# Minibinder design review: septicolysin

The target is the bacterial protein septicolysin.

Target sequence: MKLAEALVQRKAVKEKLERLKQRLCDNAKVQEGDRPNEDPTVLLREVDSTLTELETLTVRINRTNIATAMPDGSGTLMEAIARRDMLNLKRAILESVIDGAGPPRERWVMTRSEIKWRPTVDVAQVQKEIDALAKAYRELDTQIQAVNWTAELAE

Starting binder: SPLDKAYAEMVKYIEKGSVEIVRSAFDDSLKSLAQSYPKLFKKFKKVYKKALKKSKMKPEDKKELLEKLEKISV

Co-folded model of the target and the binder:
């Protein structure tokens, strides 16, 4: 099984678990004199079995990420994924910084003082860094996706 | 090239009719390819369209996946 195929299966197992959670919540209490539509004990057993499946897939995916080398010799797939995620996290942080900088409120008003706010960062330079991070993210993500399609899932 | 080999693997899943795997690849993988390697994306767009038309997938699944593929911009 390819690593990419296992990633799709893990997503499907997580979605099944969310549906089981909802069915449990719907059956966790009933009106006085009624019975639940589904037996919560059976649903809990299905949750346990589904969690075991999710654990197995997660361990095998993580082992594959550690054991797989990037074709460019830069390191492991695990290290590439971490670098990609940090590129995106930094981009998101810098976007929040730009949102927090706000428009300048400086005016040439000499007769009354009031508290004024102005940006303390070079917004143009931060925007250039955001664009560079977005590009680096897309290039690395393409390489990671390519490896996901060729790497075999480890035991 | 490593990218050519990787994106050629998806043709096998299209031919097998593996709708969930192909949908996931179109949603997650092809946007980055289109933006970073537009010539390679245009090549595989043609390959995937041809493979989808010949596949044994249900007509509604073919329509969904062809629409997703056309929606991806360079």
């Amino acid at each position: 099984m390819k690593l990419a195929e296992a990633l799709v299966q893990r997503k499907a197992v997580k979605e099944k678990l969310e549906r089981l959670k909802q069915r449990l919540c719907d059956n966790a209490k009933v009106q006085e004199g009624d019975r639940p539509n589904e037996d919560p004990t059976v649903l809990l057993r299905e949750v346990d079995s589904t969690l075991t499946e999710l654990e197995t897939l997660t361990v095998r995916i993580n082992r594959t990420n550690i054991a797989t080398a990037m074709p460019d010799g830069s390191g492991t797939l695990m290290e590439a994924i971490a670098r990609r995620d940090m590129l995106n996290l930094k981009r998101a942080i810098l976007e929040s910084v730009i949102d927090g900088a706000g428009p300048p409120r400086e005016r040439w008003v000499m007769t009354r003082s009031e508290i004024k706010w102005r940006p303390t960062v070079d917004v143009a330079q931060v925007q250039k860094e955001i664009d560079a991070l977005a590009k680096a993210y897309r290039e690395l993500d393409t390489q990671i996706q390519a490896v996901n399609w060729t790497a075999e899932l480890a035991e | 090239s490593p990218l050519d080999k990787a994106y050629a693997e998806m043709v096998k899943y299209i031919e097998k009719g593996s709708v969930e795997i192909v949908r996931s690849a179109f949603d997650d993988s092809l946007k980055s390819l289109a933006q970073s390697y537009p010539k390679l994306f245009k090549k595989f767009k043609k390959v995937y369209k041809k493979a989808l038309k010949k596949s044994k997938m249900k007509p509604e699944d073919k329509k969904e996946l062809l629409e997703k593929l056309e929606k991806i911009s360079v």

All structures and binding effects described here are inferred by computation, and none has been measured.

## 1. Candidate S29A

The first replacement is in the binder's second helix, where S29 hydrogen-bonds to the target's Q145 and rests against it. With alanine there, computed binding is essentially unchanged.

A29 still touches Q145 but has no hydroxyl to offer it, which suggests that this hydrogen bond contributes little in the starting design. The starting design remains the current lead.

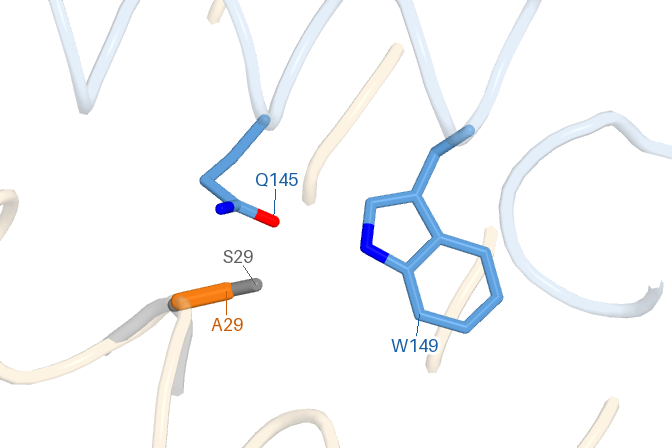
S29A beside the target's Q145 and W149, with the old side chain in gray, the new one in orange and target residues in blue. Only one of the repeated predictions is pictured each time, with dashes for its possible hydrogen bonds; the description keeps to bonds found in a majority of the models.

## 2. Candidate Y37L

Binder residue Y37 lies in the loop after the second helix and leans on the target's T142. The leucine version is predicted to bind about as tightly as the current lead.

L37 makes no lasting contact with the target, so the contact between the ring and T142 appears dispensable at this stage. With nothing gained, tyrosine stays.

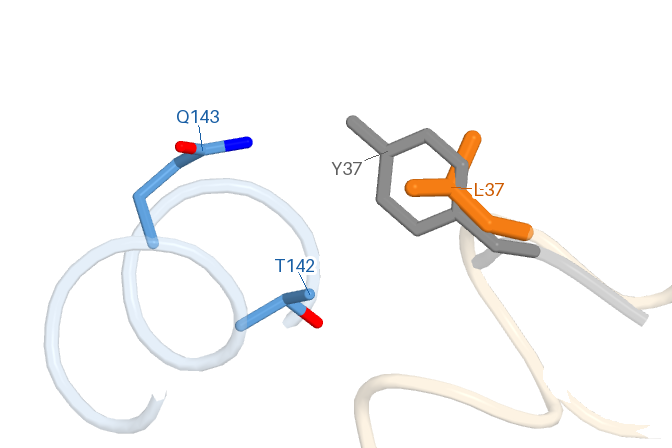
Y37L with the target's T142 and Q143.

## 3. Candidate L3A/Y7L

Both replacements fall in the binder's first helix, where L3 grazes the target's T142 and A146, and Y7 sits against T142. Computed binding goes up, and this candidate becomes the current lead.

A3 only brushes A146, and L7 has no steady target contact. The gains come elsewhere: binder P2 meets target P71, binder E9 meets target K2, and binder S29 adds a hydrogen bond to target W149. The binder's Q35 no longer rests on the target's R138. Trimming two bulky side chains may let the helices settle differently on the target, though this comparison cannot divide the credit between them.

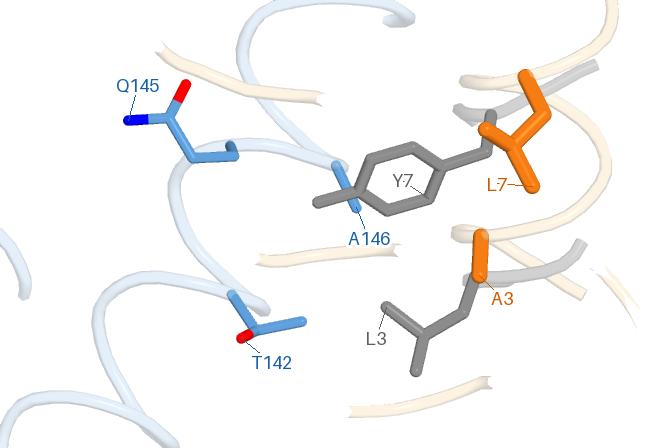
L3A/Y7L near the target's T142, Q145 and A146.

## 4. Candidate L7Y

This replacement returns tyrosine to binder position 7, where leucine has no stable contact with the target, while keeping A3. The candidate is predicted to bind more weakly, so L7 is retained.

The restored tyrosine does not regain its contact with target T142. Leucine is therefore preferred alongside A3, but the contacts do not say why. An effect on the packing of the binder's own helices is one possibility.

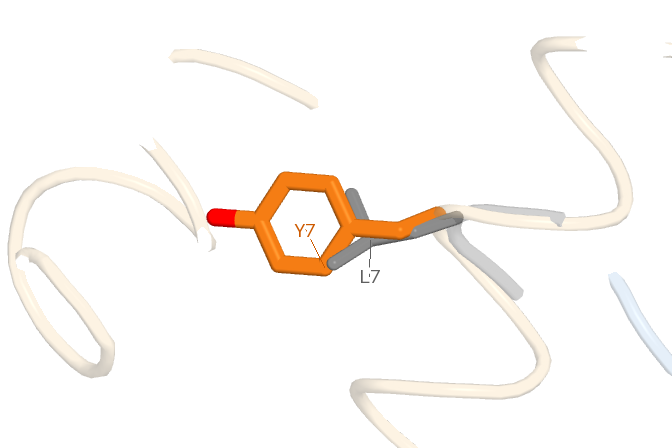
L7Y, with no target residue close enough to be drawn.

## 5. Candidate I21L

In the binder's second helix, I21 nestles against the target's E5 and W149. Swapping it for leucine is expected to reduce affinity sharply, and the current lead stands.

The model cannot place this candidate on the target with confidence. Leucine matches isoleucine in size and hydrophobicity but branches one carbon farther from the backbone, so this spot probably demands a particular shape as well as a nonpolar surface.

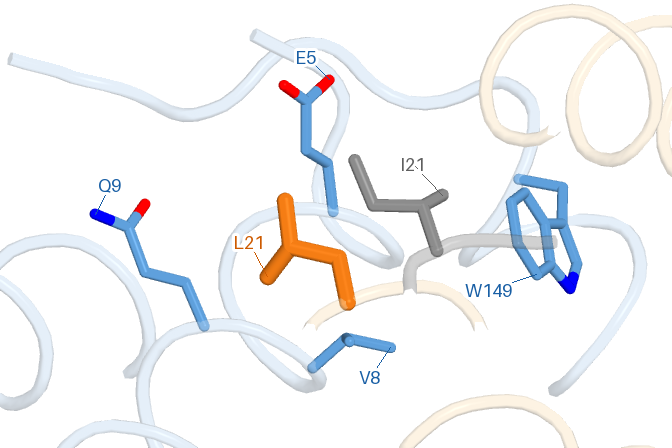
I21L among the target's E5, V8, Q9 and W149.

## 6. Candidate S29A

Alanine is tried again at binder position 29, where serine now touches and hydrogen-bonds to both Q145 and W149 of the target. Computed binding goes down, and serine is kept.

A29 still lies against both residues but bonds to neither. Because the same replacement is neutral in the starting design, the newer hydrogen bond, presumably to the indole NH of W149, is the likely source of the difference. The value of a side chain can change as the interface around it shifts.

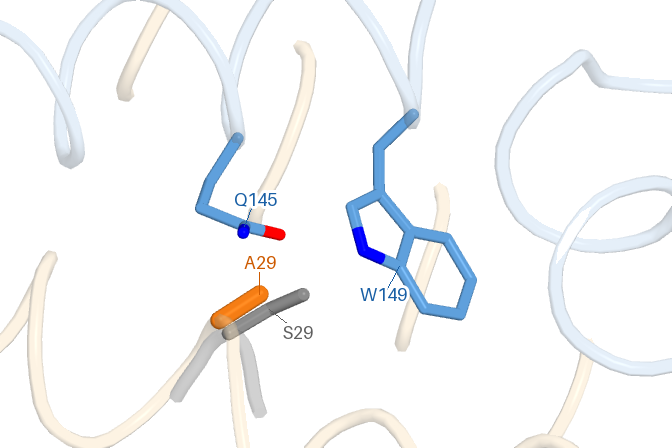
S29A next to the target's Q145 and W149.

## 7. Candidate E20F/S29L

Two polar residues in the binder's second helix become hydrophobic. E20 only skims the target's V8, while S29 hydrogen-bonds to the target's Q145 and W149. By the model, this candidate is far less likely to bind, and neither replacement is adopted.

No reliable bound arrangement emerges. Leucine removes the serine hydroxyl and adds bulk beside W149, which could account for the result, but a contribution from F20 cannot be excluded.

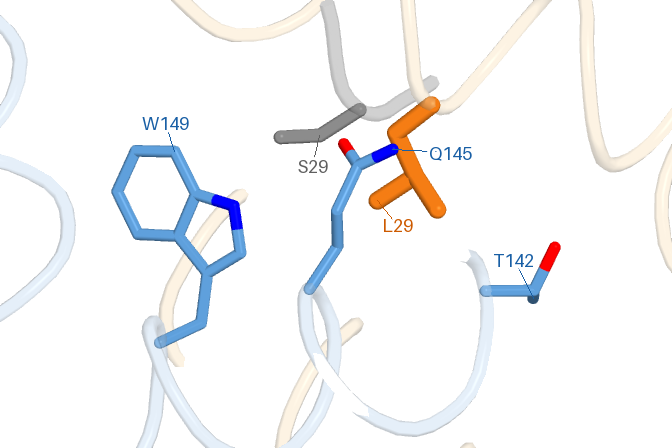
S29L with the target's T142, Q145 and W149.

## 8. Candidate D28H

Binder residue D28, in the second helix, makes only glancing contact with the target's Q145. Histidine here is predicted to make binding much weaker, so the current lead is unchanged.

The position of the binder becomes uncertain, and so light an original contact does not explain that. The aspartate's negative charge may suit the nearby target K11, or the imidazole ring may be awkward to accommodate. Both ideas are conjecture.

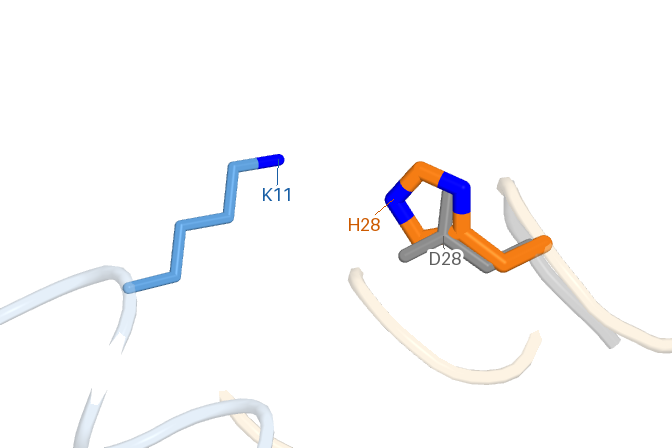
D28H near the target's K11, with the variant laid onto the earlier design's pose.

## 9. Candidate P2K/A25R

Long, positively charged side chains replace two compact binder residues. P2, at the start of the first helix, touches P71 in a target loop, and A25, in the second helix, sits against the target's W149. Computed binding falls steeply, and the pair is set aside.

The model finds no convincing way to dock the candidate. Both replacements put charge at a nonpolar contact, and arginine probably needs far more room than alanine occupies beside the tryptophan. Either or both could be responsible.

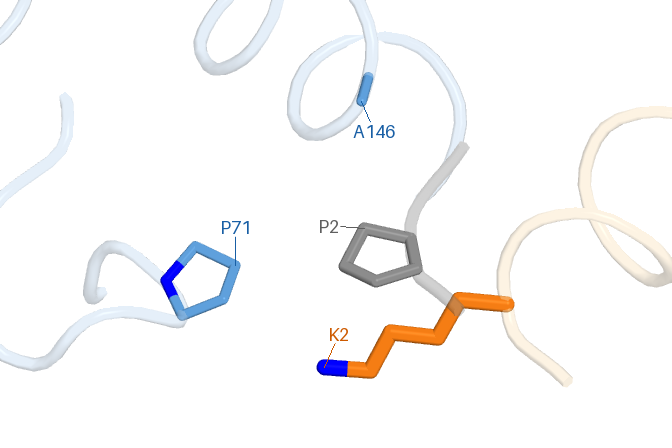
P2K by the target's P71 and A146, with the variant overlaid on the earlier design's pose.

## 10. Candidate E20I/L33S

In the binder's second helix, E20 lightly touches the target's V8, and L33 rests on the target's T142. Replacing them with isoleucine and serine is expected to reduce affinity greatly. The current lead keeps E20 and L33.

The candidate has no well-defined placement. Serine gives up leucine's nonpolar surface, which may support the binder's own fold as well as the contact with T142. However, this candidate and candidate 7 both put a hydrophobic residue at position 20, so that change is also a suspect.

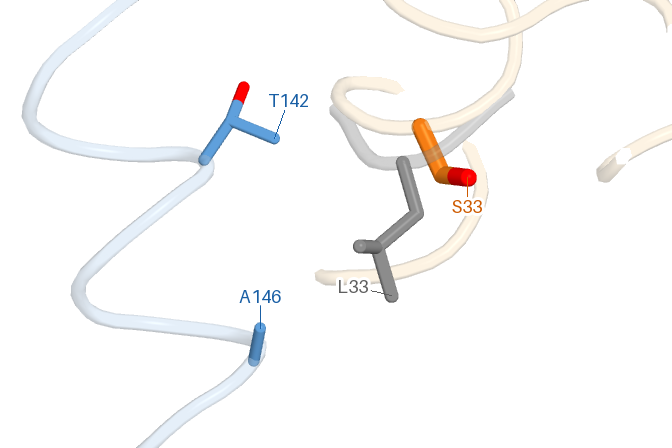
L33S near the target's T142 and A146, with the variant superimposed on the earlier design's pose.

## 11. Candidate P2V

Valine is placed at binder position 2, where proline touches the target's P71. This candidate is predicted to bind more tightly and takes over as the current lead.

V2 keeps the contact with P71 and also reaches the target's A146 and V147. Farther along the same helix, binder Y13 gains contact with target K2. Valine's two methyl groups probably cover this small hydrophobic patch better than the proline ring does.

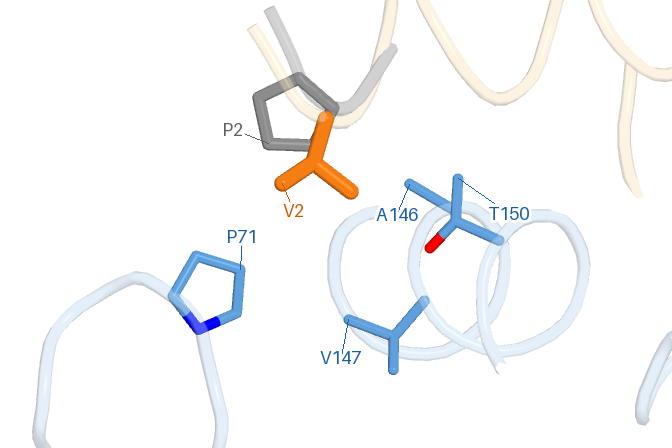
P2V with the target's P71, A146, V147 and T150.

## 12. Candidate A25F

The methyl group of binder A25 lies against the target's W149, and this replacement enlarges it to a benzyl group. Computed binding drops a long way, so alanine stays.

F25 still touches W149 but reaches no new partner, and binder Y13 loses its contact with target K2. Although two aromatic rings can pair well, this one probably wedges the helix away from the tryptophan. A shortage of space would also fit the result for the candidate containing A25R.

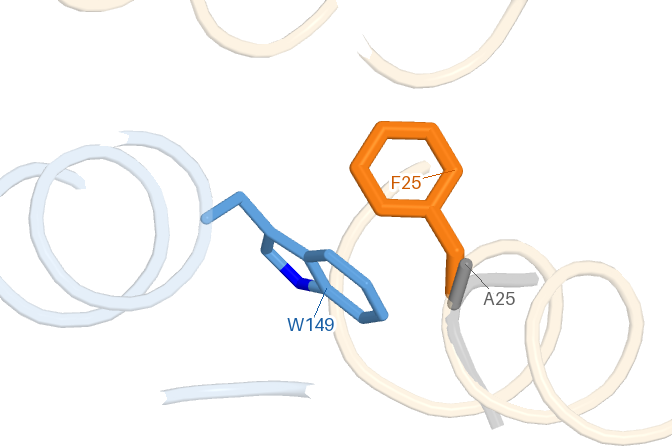
A25F beside the target's W149.

## 13. Candidate S32I

In the current lead, S32 of the binder's second helix makes only faint contact with the target's T142 and Q145. Isoleucine at this position is expected to enhance affinity, and the replacement is carried forward into a new lead.

I32 sits firmly against both residues. Elsewhere, binder A6 reaches target W149, and binder Y13 hydrogen-bonds to the backbone of target K2. The binder's S29 stops packing against Q145, and its L33 against T142. Threonine and glutamine are polar, but both have carbon surfaces that a hydrophobic side chain can cover, and isoleucine likely fills space that serine leaves open.

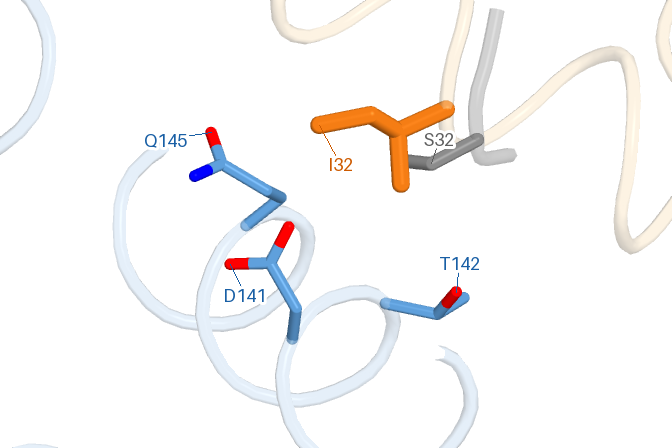
S32I with the target's D141, T142 and Q145.

## 14. Candidate E20D/I21F

These replacements are neighbors in the binder's second helix. E20 grazes the target's V8, and I21 fits among the target's E5, V8 and W149. The model makes this candidate much less likely to bind, and it is dropped.

D20 has no consistent target contact, while F21 keeps the partners that isoleucine has. Binder E9 and F26 come into contact with W149, but binder V2, A6 and S24 lose target V147, W149 and V8, respectively. The larger ring may push the interface out of register, in keeping with the sensitivity to shape seen with I21L. Aspartate is also a poorer helix former than glutamate, and the two effects cannot be separated here.

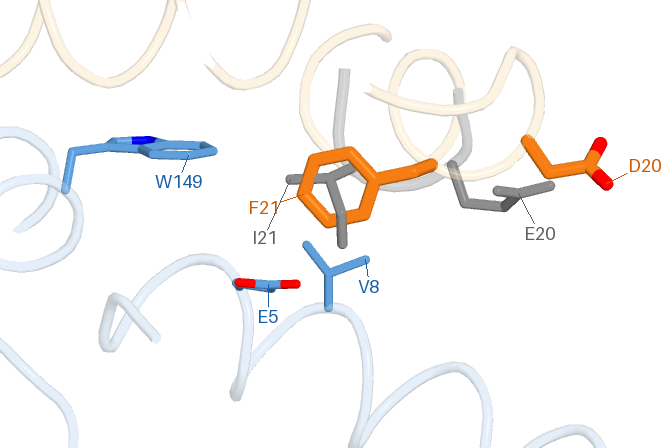
E20D/I21F near the target's E5, V8 and W149.

## 15. Candidate A6L/E9K

In the binder's first helix, A6 lies against the target's A146 and W149, and E9 against the target's K2. With leucine and lysine in their places, predicted binding is far weaker. Both original residues are kept.

The model gives no trustworthy complex. Leucine may crowd a close approach between the helices, and lysine sets a positive charge beside K2 in place of a complementary negative one. Each explanation is plausible, but neither replacement is tested alone.

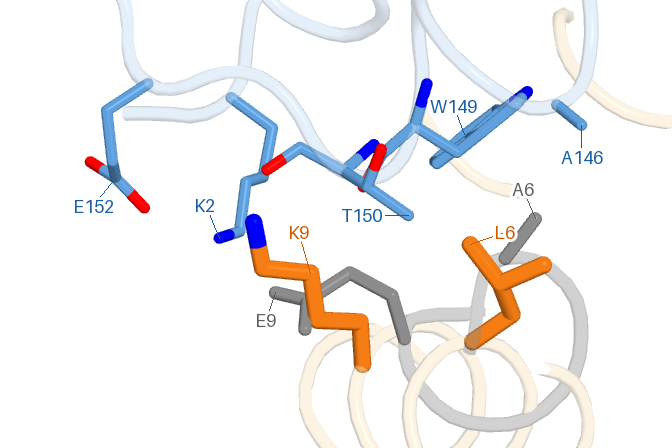
A6L/E9K with the target's K2, A146, W149, T150 and E152, the variant being laid onto the earlier design's pose.

## 16. Candidate V2P/S36G

Proline returns to binder position 2, where valine touches the target's P71, A146 and V147. Glycine replaces S36, which ends the binder's second helix and both touches and hydrogen-bonds to target T142. Computed binding goes down heavily, leaving the current lead in place.

No dependable binding position is found. Reversing P2V probably costs some hydrophobic contact, but earlier leads dock with proline there. That points to an added cost from glycine, which removes the hydroxyl and can loosen the end of a helix, though S36G is not isolated.

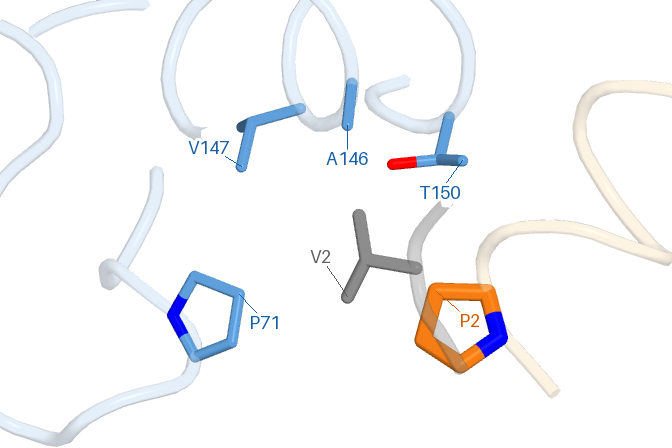
V2P by the target's P71, A146, V147 and T150, with the variant placed on the earlier design's pose.

## 17. Candidate S29A

Alanine is now tested at binder position 29 with V2 and I32 present. The serine hydrogen-bonds to the target's Q145 and W149 and rests against the latter. This candidate is predicted to bind much more weakly, and S29 stays.

A29 only grazes the two residues. Binder A6 also loses contact with W149, and binder Y37 loses a hydrogen bond to target Q143. The serine hydroxyl seems to help hold the wider interface in position, which would explain why the same replacement goes from neutral to costly to very costly as the design develops.

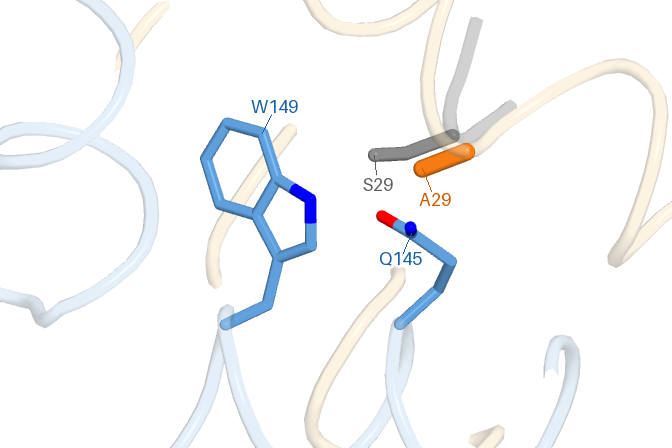
S29A alongside the target's Q145 and W149.

## What the predictions favor

The best design is candidate 13, which carries P2V/L3A/Y7L/S32I. It is predicted to bind far more tightly than the starting design, and its interface is modelled with confidence.

Final binder: SVADKALAEMVKYIEKGSVEIVRSAFDDSLKILAQSYPKLFKKFKKVYKKALKKSKMKPEDKKELLEKLEKISV

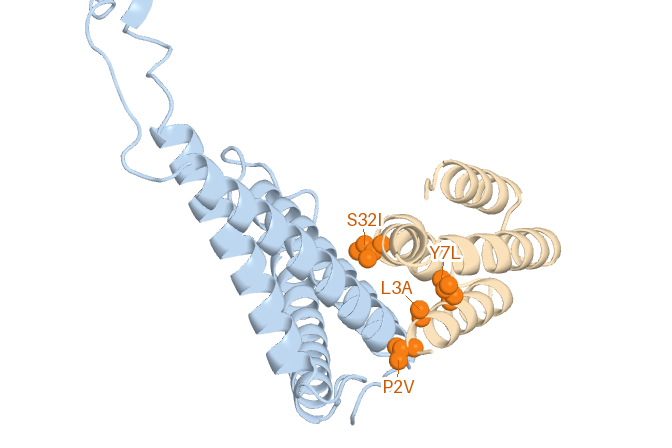
The whole final complex, with the target in pale blue, the binder in pale orange and the side chains that differ from the start as orange spheres.

The modelled interface centers on the target's W149, which is surrounded by binder A6, M10, Y13, I21, A25 and S29. The predictions favor isoleucine at 21, a small side chain at 25, and serine at 29 to hydrogen-bond with target Q145 and W149. Alanine at 6 is also worth keeping, although the evidence comes from a paired replacement.

Around this center, branched hydrophobic side chains are favored at two binder positions: valine at 2 for the target's P71, A146 and V147, and isoleucine at 32 for its T142 and Q145. With alanine at 3, leucine is preferred to tyrosine at 7, despite making no steady target contact.

Polar groups line the edges. Binder Y13 hydrogen-bonds to target E5 and the backbone of K2, binder E9 lies against K2, and binder S24 touches target V8. At the other end, binder S36 and Y37 hydrogen-bond to target T142 and Q143, respectively. These roles rest mainly on the modelled structure and have little support from single replacements.

The predictions argue against adding bulk beside W149, changing the shape of I21, removing the hydroxyl of S29 or putting histidine at 28. More tentatively, because they appear only in pairs, they also discourage positive charge at binder positions 2, 9 and 25, replacing E20, and shrinking L33 or S36.